# Fitting a helical minibinder to a bacterial helix-turn-helix protein

How does a binder cover a surface where oily side chains sit right beside charged ones? Burying a hydrophobic group is usually favorable, but stripping water from the charge next door is costly unless something else pairs with it. This site on a bacterial HTH cro/C1-type domain-containing protein posed that problem, with phenylalanines and prolines scattered among aspartates and glutamates.

Target sequence: MNVKLIKTEEDYQVALQRLEEIFSAEPDAPEGDELEVLSFLIDSYEKEHFPIEVPDPIEAVKFRMEQLGIKQKDLAEVLGFKSRVSEVLNRKRKLTLEMIRNLHKRLNIPTNVLIQEY

Starting binder, 93 residues in four helices: MLQRLIEEAYELAVDFYKDLQAAKSIEEVKKLVDEGIKKSDDLLKKIDEAGIDDELFIVQVRRIKRNVKVSLIAKANGEKPVSFEDFYNEIMN

Co-folded model of the target and the binder:
């Protein structure tokens, strides 16, 4: 088995093409192991060359509320008080650690989104 | 438009991870993976149809699709699949 590091954009494009060719591999096929290794190598290149933007914490909360059809009053129970909801959503009050825990637990918003500086 | 698609991609990953944690059989995982791949492909199609050329976002969606597939292989091999939090904290950085 040849392991090829991805060092250039050309290497990356070749790796992406190979991934597409083997993408349908069954888990127990020889190509399954190659898919795992290739995915790791591609991820390493992408981590270095394509930093991924994480959604703004407040926009993520607003989006999740919209998806779930919940209103500000319903969010008050998550955050503790109705007056704090408006201030949080209008960026007048920062999220506290307790609010972050509740948003993560109750609305399934990952903590790495909620702890970002804003 | 772009913001909505970014949040759709994010939600796809969150829902997949949550459902993967709850899955009890390889057959359930295979179904979740098939659906995750389909949703990722639908999202890539929406991005293309909208004329969006945001390379970072396109790479993000490809990484989601790839990690969805790898989760099946990892589960089948008795390995711990990459979690969504790991995806954002360790893989996507």
């Amino acid at each position: 088995m040849n392991v090829k590091l991805i060092k250039t954009e050309e290497d990356y494009q070749v790796a992406l093409q190979r991934l597409e060719e083997i993408f349908s591999a069954e888990p127990d096929a020889p190509e399954g192991d190659e898919l795992e290794v290739l995915s790791f190598l591609i991820d390493s290149y992408e981590k270095e060359h394509f930093p991924i933007e994480v959604p703004d914490p407040i926009e993520a909360v607003k989006f999740r509320m919209e998806q779930l059809g919940i209103k500000q009053k319903d969010l008050a129970e998550v955050l503790g008080f109705k007056s704090r909801v408006s201030e949080v959503l209008n960026r007048k009050r920062k999220l506290t650690l307790e609010m972050i825990r509740n948003l993560h637990k109750r609305l399934n918003i990952p903590t790495n989104v909620l702890i970002q500086e804003y | 438009m772009l913001q909505r698609l970014i949040e759709e991609a994010y939600e796809l990953a969150v829902d997949f991870y949550k459902d993967l944690q709850a899955a009890k059989s390889i057959e359930e995982v295979k179904k979740l993976v098939d659906e995750g791949i389909k949703k990722s492909d639908d999202l890539l199609k929406k991005i293309d149809e909208a004329g969006i050329d945001d390379e970072l976002f396109i790479v993000q969606v490809r990484r989601i699709k790839r990690n969805v597939k790898v989760s099946l292989i990892a589960k089948a091999n008795g390995e711990k699949p990459v979690s969504f939090e790991d995806f954002y904290n360790e893989i996507m950085n």

All structures here were computed, and the changes in binding were estimated from them without any test in the lab. Each mutant was built on the best design so far and compared with it.

## Helices 4 and 1: the target's Phe40, Pro55 and Arg64

The first mutant changed serine 83 to leucine in binder helix 4, where the serine had no lasting contact with the target. Computed binding went up, and the substitution was kept. Leu83 lay against the target's Ser39, Phe40 and Asp43, probably covering nonpolar surface that the short serine could not reach.

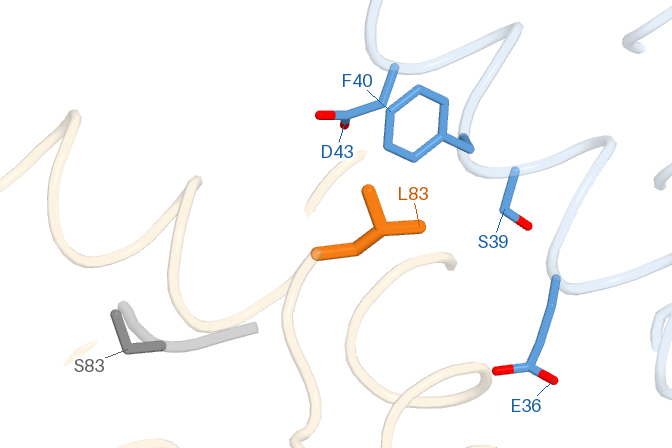
Serine 83 (gray) to leucine (orange), with target Glu36, Ser39, Phe40 and Asp43 (blue) and the old binder overlaid on the new pose. Here and below, any dashes link polar atoms that lie close in one sampled model; the text follows the consensus of the predictions, so the two can differ.

In helix 1, tyrosine 10 to lysine replaced a ring that touched target Ile52, Val54, Pro55, Pro110 and Val113. Computed binding stayed about level, and the tyrosine remained. Lys10 held none of those contacts, which suggested that the ring gave little net benefit despite its many neighbors.

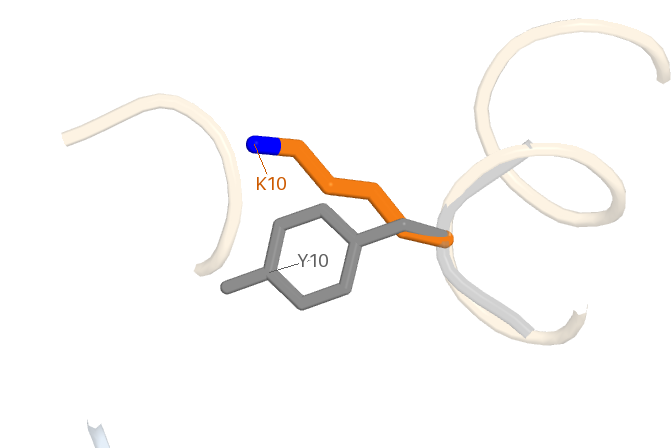
Tyrosine 10 to lysine, with the old binder overlaid on the new pose.

Next door, glutamate 11 to phenylalanine removed a side chain that rested on target Phe63 and Gln67 and formed a salt bridge with Arg64. Computed binding rose, making this the best design so far. Phe11 settled among target Ala60, Phe63, Arg64 and Ile109. Burying a ring there was probably worth more than an ion pair competing with water.

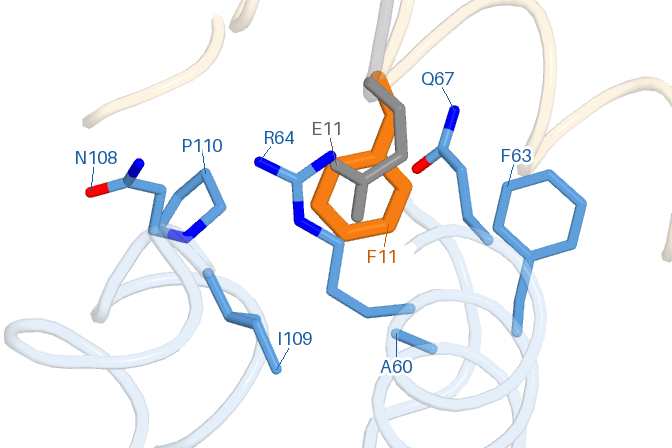
Glutamate 11 to phenylalanine, near target Ala60, Phe63, Arg64, Gln67 and Ile109.

A double mutant combined aspartate 15 to threonine in helix 1 with asparagine 93 to serine at the binder's tail. The aspartate had paired with target Arg64, while the asparagine only grazed target Asn112. Computed binding went down, and neither was kept. Ser93 still grazed the same residue, but Thr15 had no partner, and binder Val14 slipped off target Pro110. The lost salt bridge was the likeliest cause, though neither substitution was tried alone.

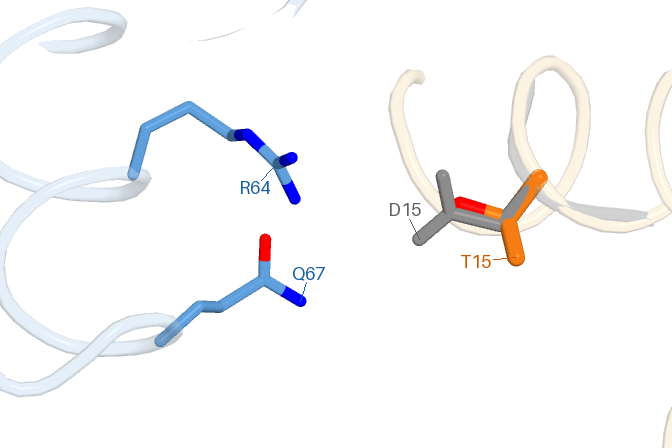
Aspartate 15 to threonine, with target Arg64 and Gln67.

## The edges of the interface

Asparagine 77 to lysine, at the end of helix 3, came together with asparagine 93 to tyrosine. The first asparagine had brushed target Asp33 and Glu36, and the second target Asn112. The pair sent computed binding up, and both were carried forward. Lys77 formed salt bridges with both acids. Tyr93 touched target Thr111 and Asn112 only lightly, but the backbone of binder Met92 gained hydrogen bonds to Thr111. The charge pairing, a better seated tail or both could have been responsible.

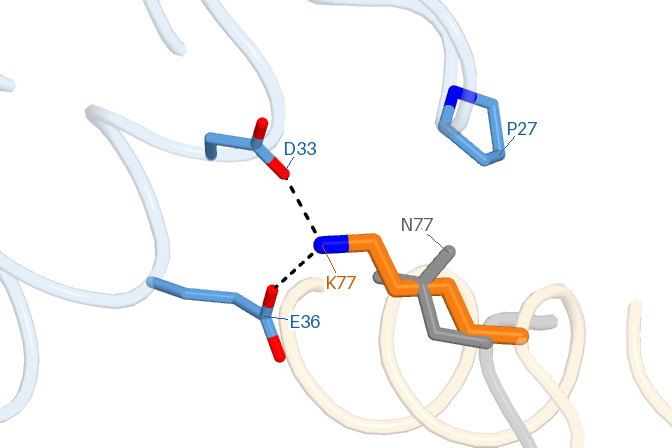
Asparagine 77 to lysine, with target Pro27, Asp33 and Glu36.

Another mutant changed arginine 4 to glutamine and aspartate 15 to alanine, both in helix 1. The arginine had leaned on target Phe63 and paired with Glu66, and the aspartate had paired with target Arg64. Computed binding fell sharply, so the mutant was set aside. Neither new side chain kept hold of the target. Losing two salt bridges from one helix plausibly explained the large drop, although the share of each was unknown.

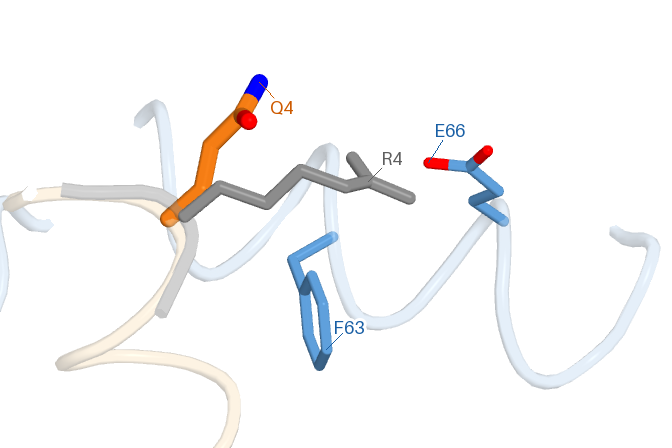
Arginine 4 to glutamine, with target Phe63 and Glu66.

## Helix 3 and the target's Asp43

Arginine 63 to asparagine shortened a binder side chain that formed a salt bridge with target Asp43 and lay against Lys47. Computed binding went down, and the arginine stayed. Asn63 made hydrogen bonds to target Asp43 and Glu46, but a neutral amide was probably a poorer match for these acids than a positive charge.

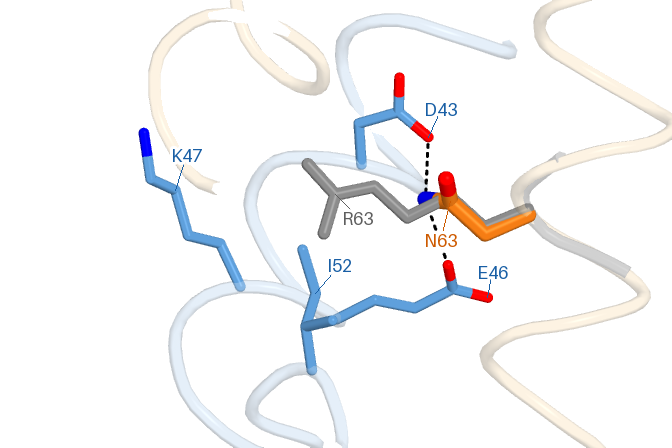
Arginine 63 to asparagine, with target Asp43, Glu46, Lys47 and Ile52.

On the same helix, glutamine 60 to asparagine was paired with asparagine 67 to tyrosine. Gln60 had touched target Ile52 and hydrogen-bonded to the backbone of Glu53, while Asn67 had bonded to target Asp43. The result was lower computed binding, and both were dropped. Asn60 bonded to the backbone of target Pro51 instead and lost Ile52. Tyr67 kept the bond to target Asp43 and pressed against it, while binder Arg66 lost its salbridge to that acid. Either shorter reach or crowding might have been the cause.

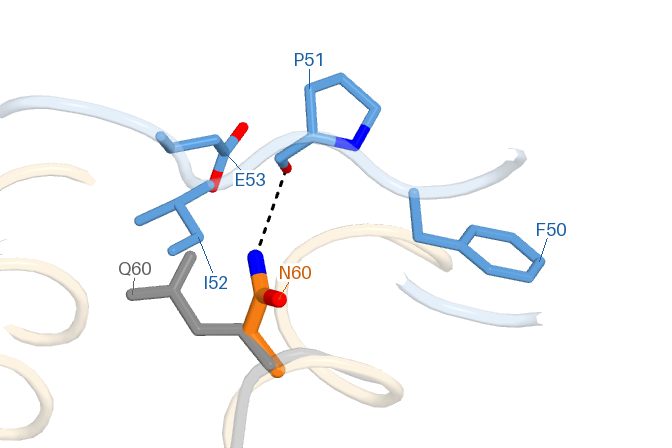
Glutamine 60 to asparagine, with target Phe50, Pro51, Ile52 and Glu53.

## Helix 1 along the target's Pro55 and Glu59

Tyrosine 10 to valine revisited the binder ring that lay across target Ile52, Val54, Pro55, Pro110 and Val113. Computed binding went up, and valine joined the best design so far. Val10 touched only Pro110 on the target, and binder Ile6 now reached target Val54. A compact hydrophobic residue may have let the helix sit more comfortably than either tyrosine or the long, charged lysine.

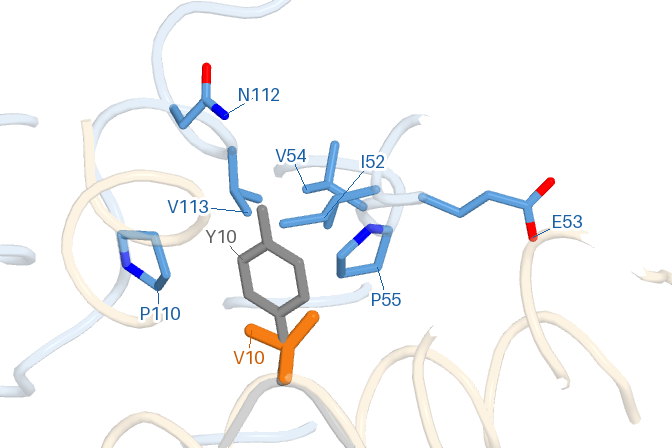
Tyrosine 10 to valine, near target Ile52, Val54, Pro55, Pro110 and Val113.

Near the start of the helix, glutamine 3 to arginine altered a residue resting on target Pro55 and Glu59. Computed binding hardly moved, and the glutamine was retained. Arg3 found no steady partner despite the nearby acid, while binder Val10 picked up target Pro55. The contacts at position 3 seemed dispensable.

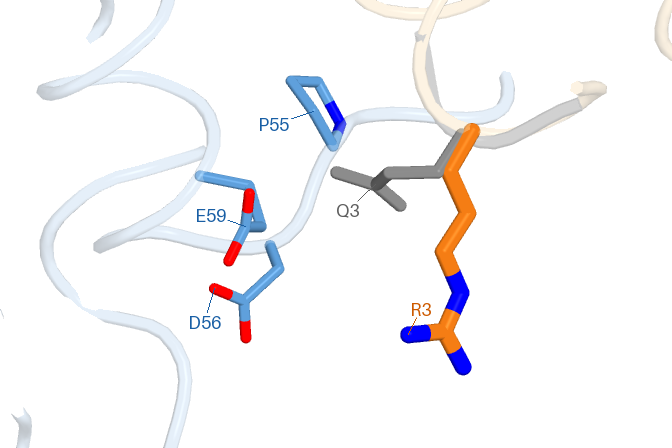
Glutamine 3 to arginine, with target Pro55, Asp56 and Glu59.

Glutamate 7 to lysine reversed a binder charge. The glutamate had touched target Pro55, Glu59 and Phe63, which placed two acids close together. Computed binding was essentially unchanged, so the lysine was not adopted. Lys7 kept those neighbors and formed a salt bridge with target Glu59. Water may have screened both the old repulsion and the new attraction, but the contacts alone did not explain the flat result.

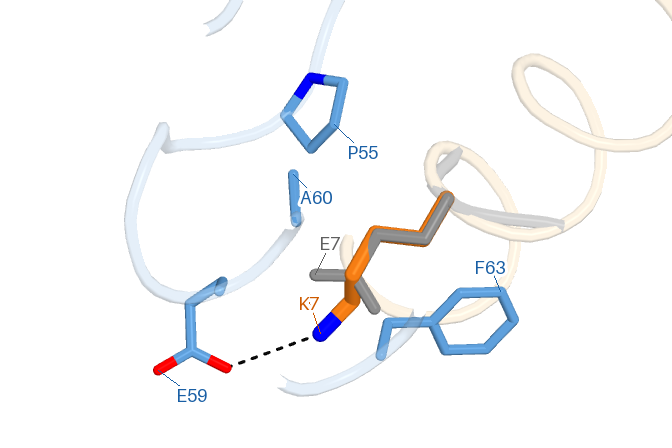
Glutamate 7 to lysine, with target Pro55, Glu59, Ala60 and Phe63.

## Around the target's Pro110 loop

Valine 14 to glutamine in helix 1 was combined with lysine 77 to phenylalanine in helix 3. The valine had skimmed target Asn108 and Pro110, and the lysine had bridged target Asp33 and Glu36. Computed binding dropped, and neither was kept. Gln14 made firmer contact with the same loop residues, while Phe77 traded both salt bridges for contact with target Pro27. Binder Met92 also lost a backbone hydrogen bond to target Thr111. The unpaired acids were a plausible cause, but the glutamine could not be ruled out.

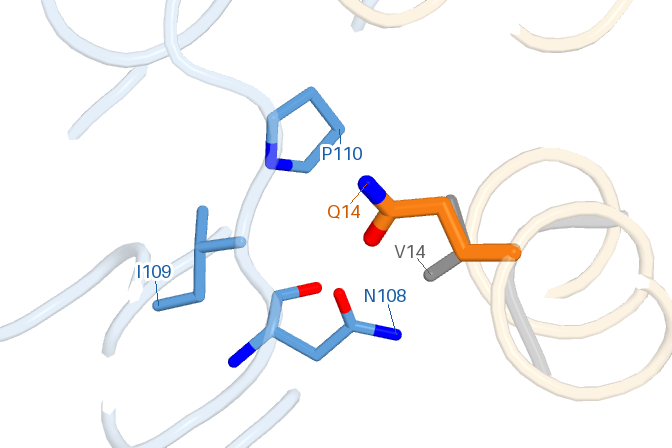
Valine 14 to glutamine, with target Asn108, Ile109 and Pro110.

In helix 4, isoleucine 91 to glutamine put an amide where a hydrocarbon had touched target Ile52 and Pro110. Computed binding went down, leaving isoleucine in place. Gln91 made no lasting contact, and binder Glu90 also came away from target Ile52. The polar group probably preferred water to this oily patch.

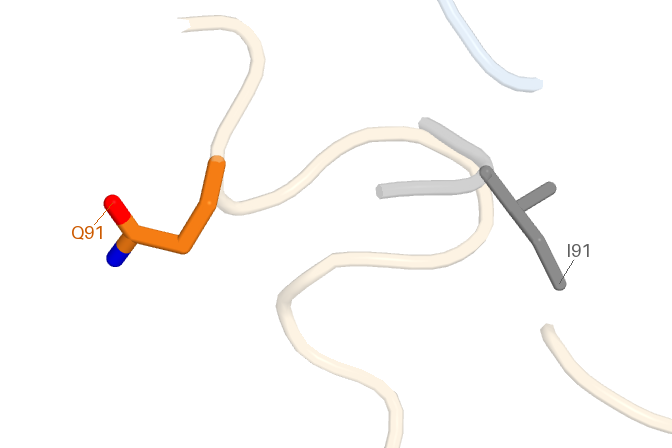
Isoleucine 91 to glutamine, with the old binder superimposed on the new pose.

The adjacent substitution was methionine 92 to glutamine. The methionine had rested on target His104 and Pro110, with its backbone hydrogen-bonded to Thr111 and Asn112. This too lowered computed binding and was discarded. Gln92 lost the side-chain contacts and the backbone bonds alike, suggesting that the methionine had held the main chain in position.

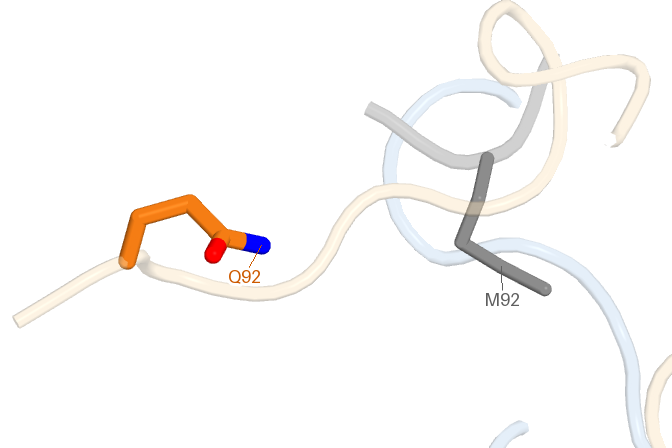
Methionine 92 to glutamine, with the old binder superimposed on the new pose.

Valine 10 to tryptophan enlarged a helix 1 residue that touched only target Pro110. Computed binding declined, and valine stayed. Trp10 spread over target Ile52 through Pro55, Pro110 and Val113, and hydrogen-bonded to the backbone of Glu53. Meanwhile, binder Gln3, Ile6 and Leu56 lost contacts along the target's Pro51 to Pro55 stretch. As with tyrosine, a large ring may have made its contacts at the expense of the surrounding fit.

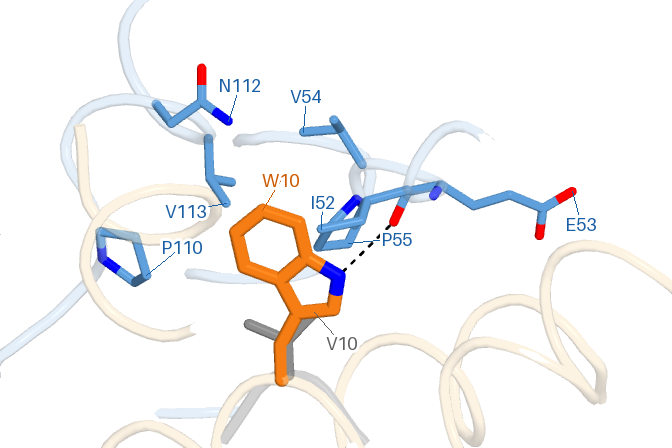
Valine 10 to tryptophan, near target Ile52, Glu53, Val54, Pro55, Pro110 and Val113.

## Charged positions on helices 3 and 2

Arginine 63 to aspartate changed the helix 3 residue that lay against target Asp43 and paired with its charge. Computed binding went down, so arginine was retained. Asp63 sat near target Asp43 and Glu46, where repulsion was likely. Together with the asparagine mutant, this pointed to a preference for positive charge.

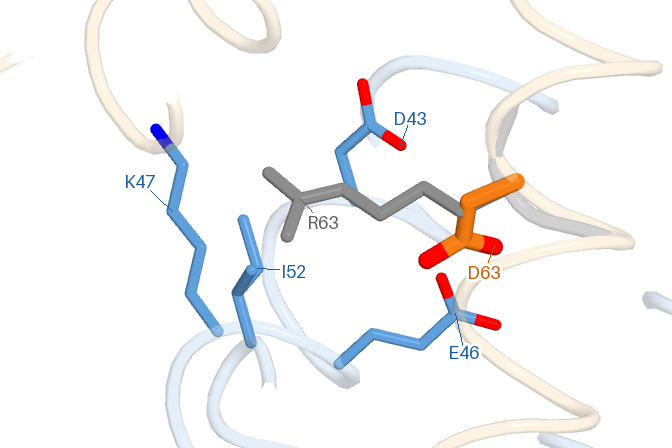
Arginine 63 to aspartate, with target Asp43, Glu46, Lys47 and Ile52.

In helix 2, aspartate 34 to lysine reversed a charge that had no regular contact with the target. Computed binding held about steady, and the substitution was left out. Lys34 made no contact either, so it was probably too far from the target's acids to matter.

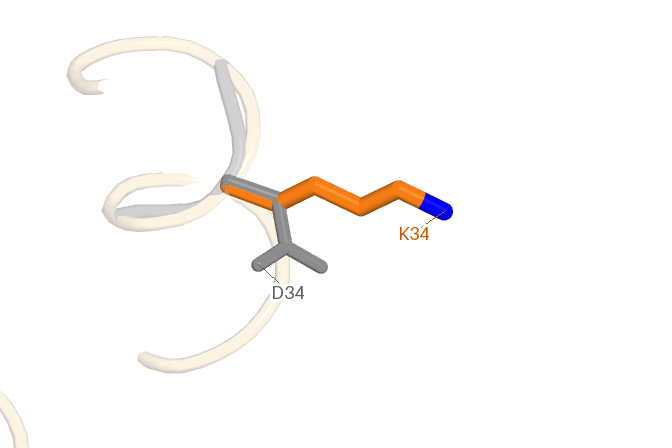
Aspartate 34 to lysine on the binder.

## The whole interface

The best design overall carried serine 83 to leucine, glutamate 11 to phenylalanine, asparagine 77 to lysine, asparagine 93 to tyrosine and tyrosine 10 to valine. Its computed binding was far above that of the start, and its interface was predicted with confidence.

Final sequence: MLQRLIEEAVFLAVDFYKDLQAAKSIEEVKKLVDEGIKKSDDLLKKIDEAGIDDELFIVQVRRIKRNVKVSLIAKAKGEKPVLFEDFYNEIMY

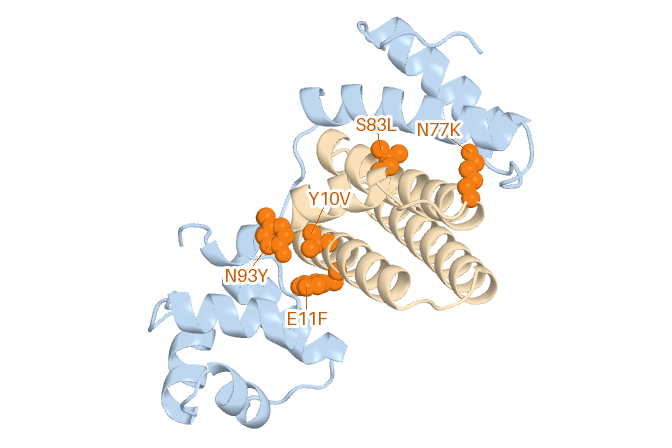
The final complex, with the target in pale blue, the binder in pale orange and side chains that differ from the start as orange spheres.

The predictions favored hydrophobic side chains on the target's nonpolar patches: binder Phe11 against target Phe63 and Ile109, Leu83 against target Phe40, and Ile91 and Met92 around target Pro110. At binder position 10, compact valine fared better than the large rings.

They also favored charges with specific partners, most clearly binder Arg63 beside target Asp43. Support for Lys77 with target Asp33 and Glu36, Arg4 with target Glu66, and Asp15 with target Arg64 came only from double mutants, as did the case for keeping binder Gln60 and Asn67. Extra positive charge at binder positions 3, 7 and 34 brought no predicted gain.

On this evidence, the things to avoid in a binder were polar replacements at 91 and 92, a neutral or acidic residue at 63, a bulky ring at 10, and stripping helix 1 of its salt bridges at 4 and 15.